Researcher: The surface this minibinder covers on the putative cysteine protease YraA is a largely hydrophobic strand and the helices flanking it, with charged residues around the rim.

The target sequence is MNPDALRMETKAVAFAKAFFDAGKPVAAICHGPWTIIETGAARGRQIASWPSLKTDLRNAGAEWMDQEVVVDGNLVSSRKPDDIPAFNRAMIDLFGQARRQTRRTA

The starting binder, 89 residues long, is QSSAEEIRAFAEQQLRALRRGEKPIVIIMLAPDTVEEMEDAIRLSREIRRLYVELPIRGMSERDRRLRIATIDEYVRALEREIREIRAQ

Backbone model:
Amino acid sequence: MNPDALRMETKAVAFAKAFFDAGKPVAAICHGPWTIIETGAARGRQIASWPSLKTDLRNAGAEWMDQEVVVDGNLVSSRKPDDIPAFNRAMIDLFGQARRQTRRTA
Amino acid sequence: QSSAEEIRAFAEQQLRALRRGEKPIVIIMLAPDTVEEMEDAIRLSREIRRLYVELPIRGMSERDRRLRIATIDEYVRALEREIREIRAQ
């Protein structure tokens, strides 16, 4: 199994980029933040991820955070499956809050 | 401003990986905007959940599988609640 082929799925990058360009909520865990790097949206953000992505995120201009969940504007991120309970709570809060904000500001 | 195409395509990407017996390692959850999009996301999420339950997936521990299913269940439950709140307004 080739992990690099999974990271290079261009469809996932294009779809995530569309959400970031629109300011819509995105939640990413484990290797999900790799897709964020490929969109160019990681610069200037605080992001948690699978630890193997720490250097990649820092090279992309992000601050890698060793925390079970990080909320940075419209982005929720976490490191690993053990973080899923905290990730889920933050994701659900973000999705509800951001939808309400999107309607009010539009 | 429709996000339905993006949500469906990303769900189908996950479905394809699972059907090949591969665990998705790029996990991204997207927020639907409309009731119709929420209903579509729920339907697709339930299909993904079914595959986690029914298919052998290489390199996935039982604990990892349970946690991913829990993510799907929480996501679906949150969307169902959002639909109810929208319809109650």

How do they fit together?

Modeller: All structures and outcomes here are computed, with binding judged from predicted interfaces rather than measured. The binder's strand pairs with the target's through backbone hydrogen bonds to target Ala27 and Ile29. On one side, the binder's first helix covers target Ala12, Phe15 and Phe19. On the other, its third helix runs along the target from Pro81 to Arg99.

Researcher: What happens on mutating binder Glu6 to Ala?

Modeller: Glu6, in the first helix, lies against target Phe15 and Phe19. The modelled interface improves greatly, and this variant becomes the running best. Ala6 still touches Phe15, while binder Glu5, Ala9 and Phe10 now meet target Phe15, Ala12 and Thr35, respectively. Removing a charge from an aromatic patch probably lets the helix settle more comfortably.

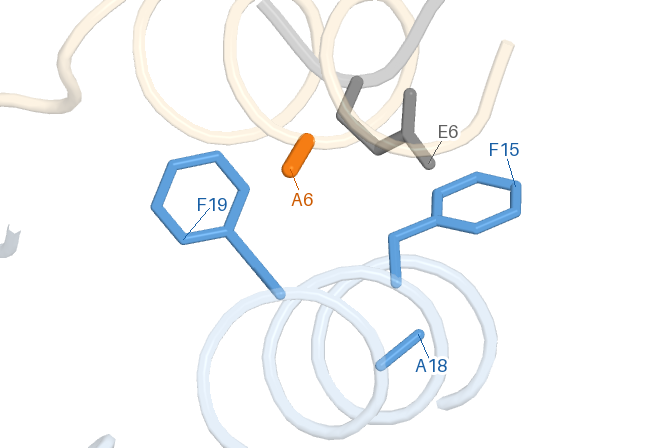
Binder Glu6 to Ala, with the old side chain gray, the new one orange, and target Phe15, Ala18 and Phe19 blue. Throughout, dashed lines are the polar contacts of just the one model drawn; only those that persist from model to model count as bonds in the text.

Researcher: With Ala6 carried forward, what about binder Ala70 to Glu?

Modeller: Ala70, in the third helix, only grazes target Asn88. The variant ranks level with the running best and is set aside. Glutamate makes the same marginal contact, suggesting that it points mostly into solvent. Elsewhere, binder Met29 loses touch with target Phe87.

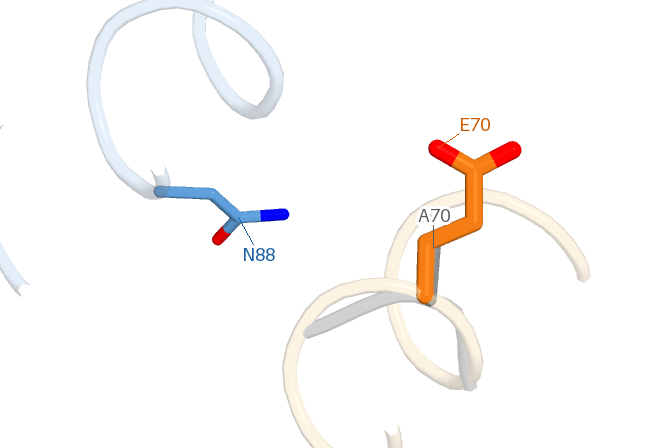
Binder Ala70 to Glu beside target Asn88.

Researcher: And binder Met29 to Trp?

Modeller: This strand residue pairs its backbone with target Ala27 and rests its side chain among target Phe87, Met91 and Phe95. The variant ranks better, so Trp29 joins Ala6 in the running best. Tryptophan keeps exactly those partners, while binder Pro32 loses a backbone hydrogen bond to target Arg99. The larger ring may fill the hydrophobic pocket more fully in this particular design, but the contacts alone do not explain the gain.

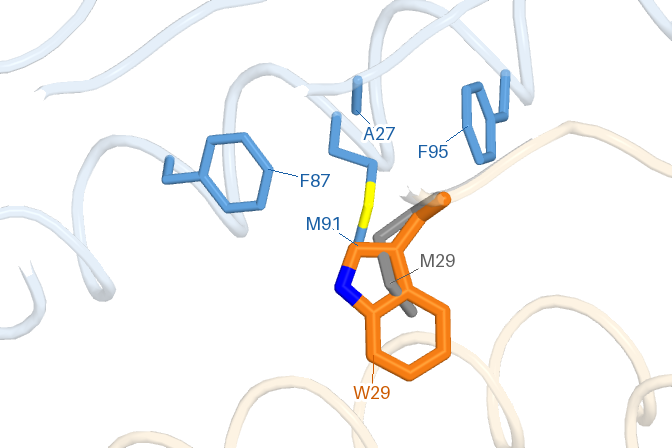
Binder Met29 to Trp among target Ala27, Phe87, Met91 and Phe95.

Researcher: How do binder Gln13 to Phe and Ala70 to Ser fare together?

Modeller: Gln13, in the first helix, just brushes target Glu9 and Ala12, as Ala70 does target Asn88. The modelled interface holds steady, and neither mutation is kept. Phe13 sits more fully against Glu9 and Ala12, and Ser70 hydrogen-bonds to Asn88, but binder Val26 parts from target His31. Gains and losses may cancel.

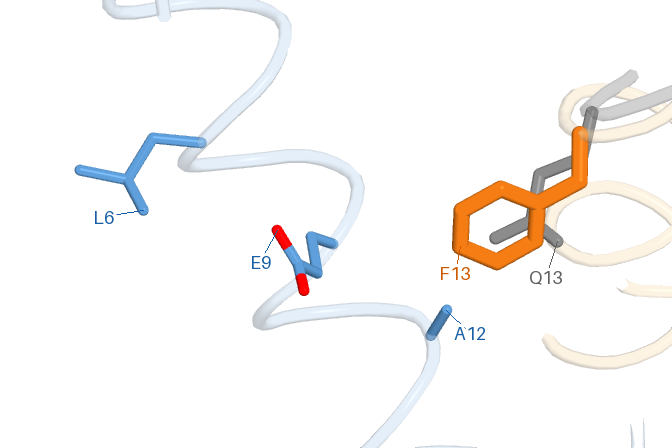
Binder Gln13 to Phe near target Leu6, Glu9 and Ala12.

Researcher: What does binder Asp33 to Trp do?

Modeller: Asp33, in the loop after the strand, forms a salt bridge with target Lys24 and a backbone hydrogen bond to target Arg99. The variant merely matches the running best, so aspartate stays. Tryptophan gives up both bonds and lies across target Pro25, Ala98, Arg99 and Thr102, while neighbouring binder residues gain backbone hydrogen bonds. This looks like an even trade.

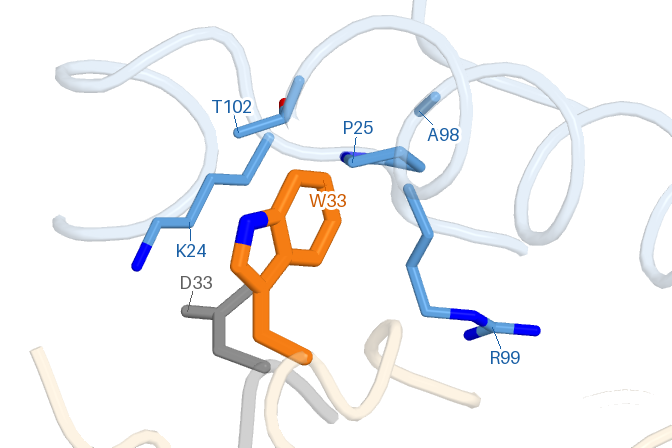
Binder Asp33 to Trp with target Lys24, Pro25, Ala98, Arg99 and Thr102.

Researcher: What about binder Ile86 to Glu?

Modeller: Ile86, near the end of the third helix, scarcely reaches target Arg99. The ranking is essentially unchanged, and the running best stands. An acid might seem suited to a nearby arginine, but Glu86 forms no salt bridge and remains just as peripheral.

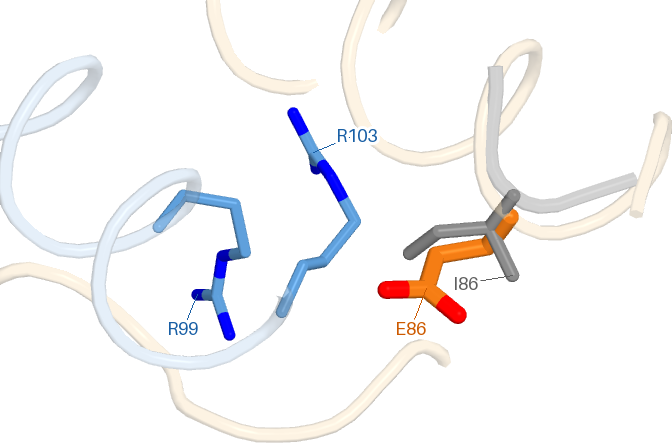
Binder Ile86 to Glu near target Arg99 and Arg103.

Researcher: And the charge reversal of binder Glu74 to Arg?

Modeller: Glu74, midway along the third helix, leans on target Asn88. The variant performs about equally in silico and is not retained. Arginine leans on the same residue, although binder Ser3 loses contact with target Phe19. Asparagine is neutral, which may be why either charge is tolerated.

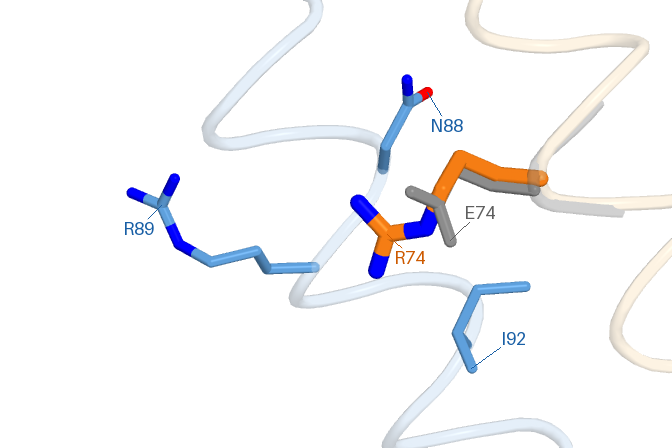
Binder Glu74 to Arg beside target Asn88, Arg89 and Ile92.

Researcher: How does binder Ala9 to Ser compare?

Modeller: In the running best, Ala9 of the first helix touches target Phe15. The modelled interface neither improves nor deteriorates, so alanine remains. Serine preserves that contact and is probably small enough to fit the same space, with no new hydrogen bond to the target.

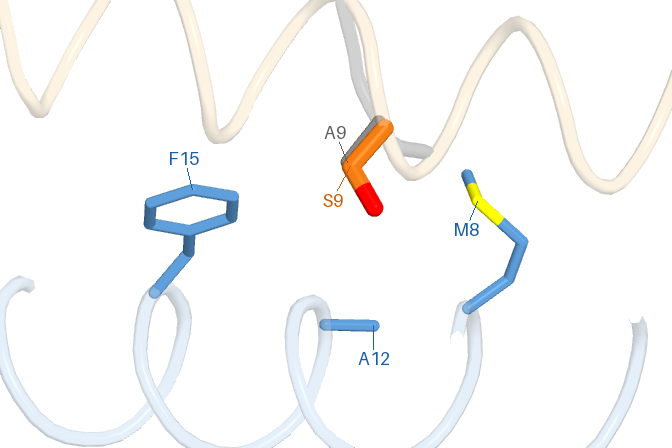
Binder Ala9 to Ser with target Met8, Ala12 and Phe15.

Researcher: What comes of binder Gln13 to Glu?

Modeller: Gln13 has only its faint contacts with target Glu9 and Ala12. This variant ranks alongside the running best without replacing it. Glutamate skims target Met8 instead, and binder Val26 again separates from target His31. Since amide, aromatic and acidic side chains all give similar results, position 13 seems to contribute little.

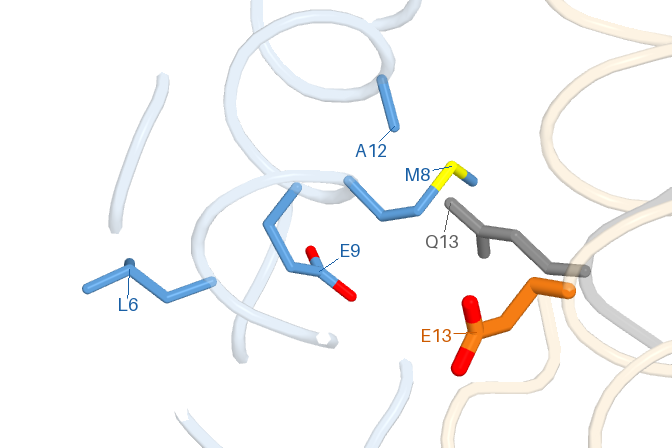
Binder Gln13 to Glu near target Leu6, Met8, Glu9 and Ala12.

Researcher: And binder Ala78 to Ile?

Modeller: Ala78, in the third helix, sits against target Ile92. There is no appreciable change in rank, and the mutation is dropped. Isoleucine reaches target Met91 and Phe95 as well as Ile92. There is apparently room for a larger hydrophobic group, but the contacts do not explain why it brings no benefit.

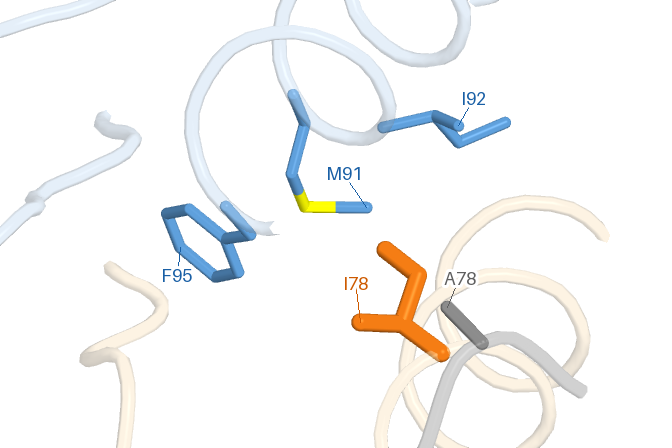
Binder Ala78 to Ile against target Met91, Ile92 and Phe95.

Researcher: What happens with binder Asp64 to Phe plus Glu85 to Trp?

Modeller: These lie toward opposite ends of the third helix, where Asp64 touches target Pro81 and Glu85 forms a salt bridge with target Arg103. The modelled interface deteriorates sharply, and both are discarded. Phe64 contacts target Pro81 and Ile84, and Trp85 lies against target Arg100 and Arg103 without the salt bridge. Farther away, target His31 loses its backbone hydrogen bond with binder Ile25 and its contact with binder Val26. The lost charge pair and frayed strand pairing may both matter, but neither mutation can be blamed individually.

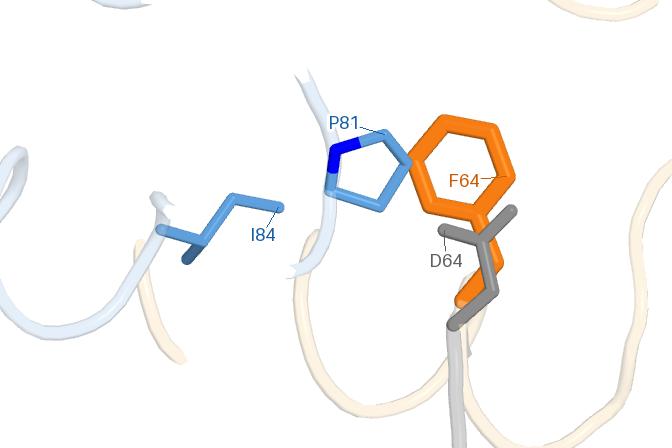
Binder Asp64 to Phe beside target Pro81 and Ile84.

Researcher: How about binder Ile25 to Met with Thr71 to Val?

Modeller: Ile25, in the loop before the strand, touches target His31 and shares a backbone hydrogen bond with it. Thr71, in the third helix, rests on target Asn88 and hydrogen-bonds to it. The pair ranks far worse than the running best and is not kept. Met25 retains the His31 interactions and extends to target Trp50, while Val71 leaves Asn88 for target Ile84. The longer methionine might strain the loop, or a branched, nonpolar valine might sit poorly beside Asn88; this variant cannot separate the two.

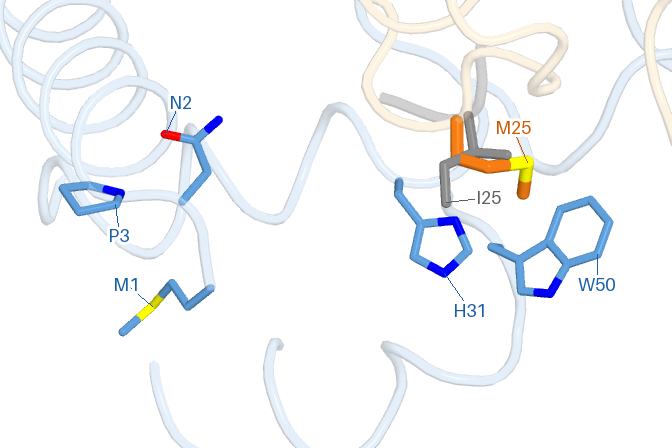
Binder Ile25 to Met with target Met1, Asn2, Pro3, His31 and Trp50.

Researcher: What does binder Glu74 to Asp give?

Modeller: Glu74 lies against target Asn88. Shortening it leaves the ranking about where it is, so glutamate stays. Aspartate hydrogen-bonds to Asn88, but such a bond probably replaces one with water, for little net gain.

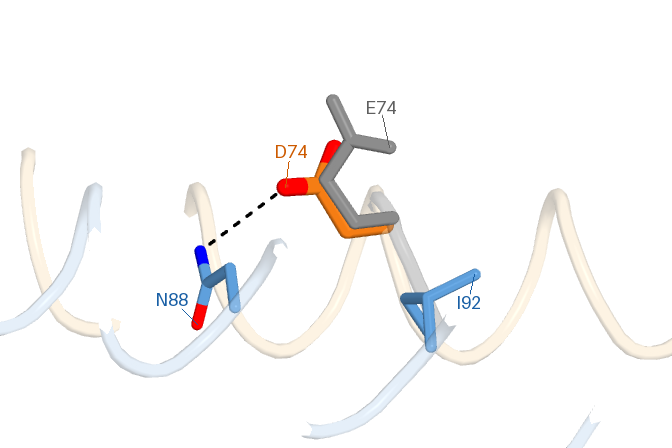
Binder Glu74 to Asp near target Asn88 and Ile92.

Researcher: And binder Ala70 to Glu, now that Trp29 is present?

Modeller: Ala70 still makes only glancing contact with target Asn88. The result is again a tie, leaving the running best as it is. Glu70 adds no firmer contact, which supports the idea that this position lies at the edge of the interface.

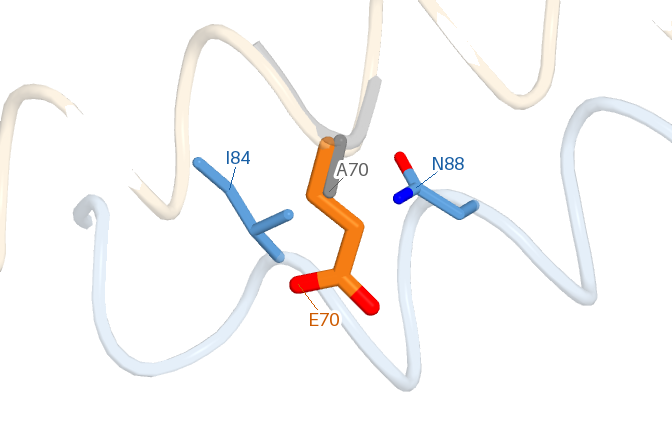
Binder Ala70 to Glu near target Ile84 and Asn88.

Researcher: How about binder Val26 to Lys with Thr71 to Ala?

Modeller: Val26, at the start of the strand, touches target His31, and Thr71 has its hydrogen bond to target Asn88. This variant outperforms the running best in silico and replaces it, carrying both mutations forward. Lys26 keeps the His31 contact and adds a salt bridge to target Glu9. Ala71 stays against Asn88, with a hydrogen bond now involving backbone. Binder Ala31, Pro32 and Glu74 gain hydrogen bonds too, although binder Asp33 loses its salt bridge to target Lys24. The new charge pair is a plausible cause, but so is a closer fit of the third helix, and neither mutation appears alone.

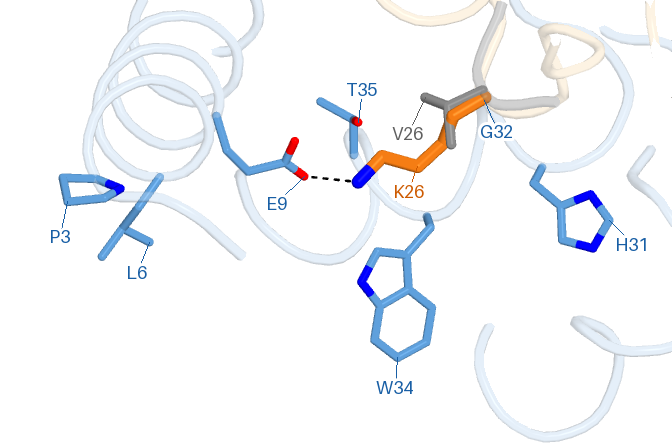
Binder Val26 to Lys with target Pro3, Leu6, Glu9, His31, Gly32, Trp34 and Thr35.

Researcher: On that background, what about binder Ile25 to Val?

Modeller: Ile25 both touches target His31 and bonds to its backbone. The modelled interface is comparable, and isoleucine is retained. Valine preserves both interactions, so the extra carbon of isoleucine seems dispensable.

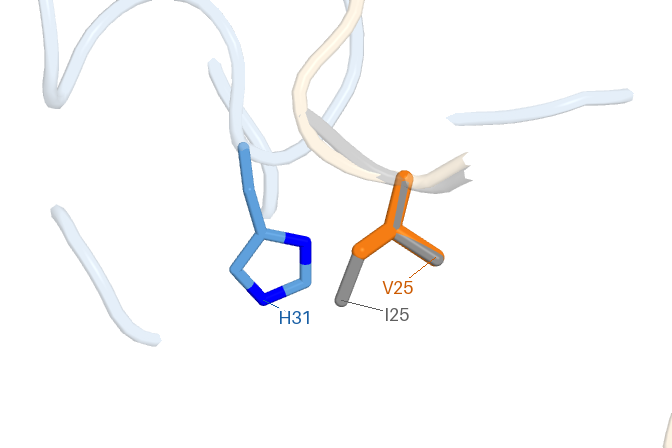
Binder Ile25 to Val beside target His31.

Researcher: And changing binder Trp29 to Met?

Modeller: Trp29 pairs with the backbone of target Ala27 and nestles among target Phe87, Met91 and Phe95. The reversion ranks about the same, so tryptophan stays. Methionine loses Phe87 but keeps the rest. The earlier advantage of tryptophan therefore seems to depend on context, perhaps mattering less once Lys26 and Ala71 are present.

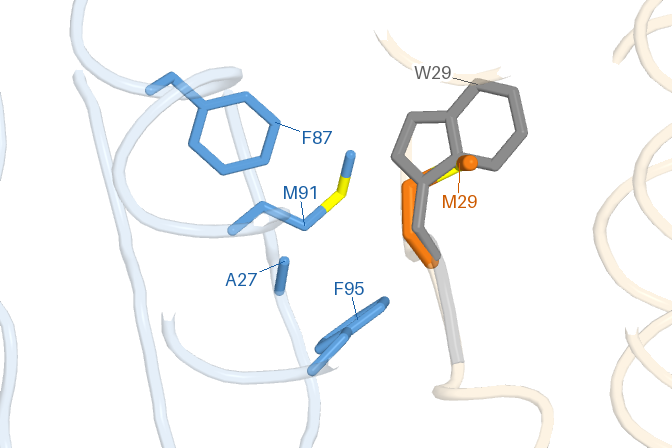
Binder Trp29 to Met among target Ala27, Phe87, Met91 and Phe95.

Researcher: Which design is best overall?

Modeller: The one combining Glu6 to Ala, Val26 to Lys, Met29 to Trp and Thr71 to Ala. It ranks far better than the start, and its interface is predicted with confidence.

Its sequence is QSSAEAIRAFAEQQLRALRRGEKPIKIIWLAPDTVEEMEDAIRLSREIRRLYVELPIRGMSERDRRLRIAAIDEYVRALEREIREIRAQ

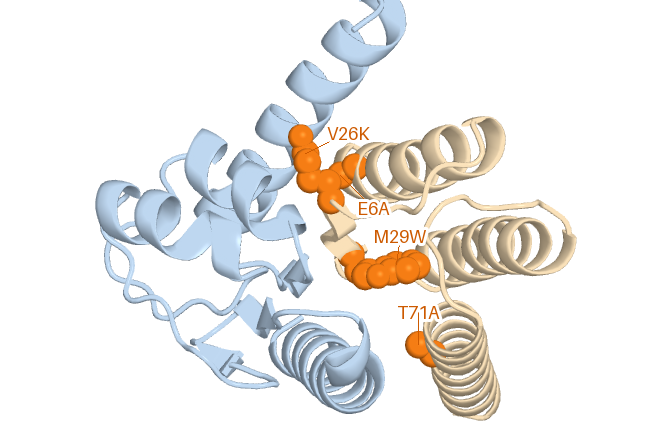
The whole final complex, with the target pale blue, the binder pale orange and the side chains that differ from the start as orange spheres.

Researcher: So what does this target want from a binder?

Modeller: The predictions favor backbone pairing from binder positions 25, 27, 29 and 31 to target His31, Ile29, Ala27 and Pro25, with hydrophobic contact on both sides. The clearest preference is for small, nonpolar alanine over glutamate at binder position 6, facing target Phe15 and Phe19. Binder position 29 suits a large hydrophobic residue against target Met91 and Phe95, with tryptophan matching or beating methionine. Lysine at binder position 26, reaching target Glu9, and alanine at 71, against target Asn88, are favored as a pair, while isoleucine or valine serves at 25.

Binder positions 9, 13, 33, 70, 74, 78 and 86 tolerate the substitutions described without benefit, even where contacts are added. The predictions disfavor two combinations: aromatic residues replacing the acids at binder positions 64 and 85, and methionine at 25 together with valine at 71.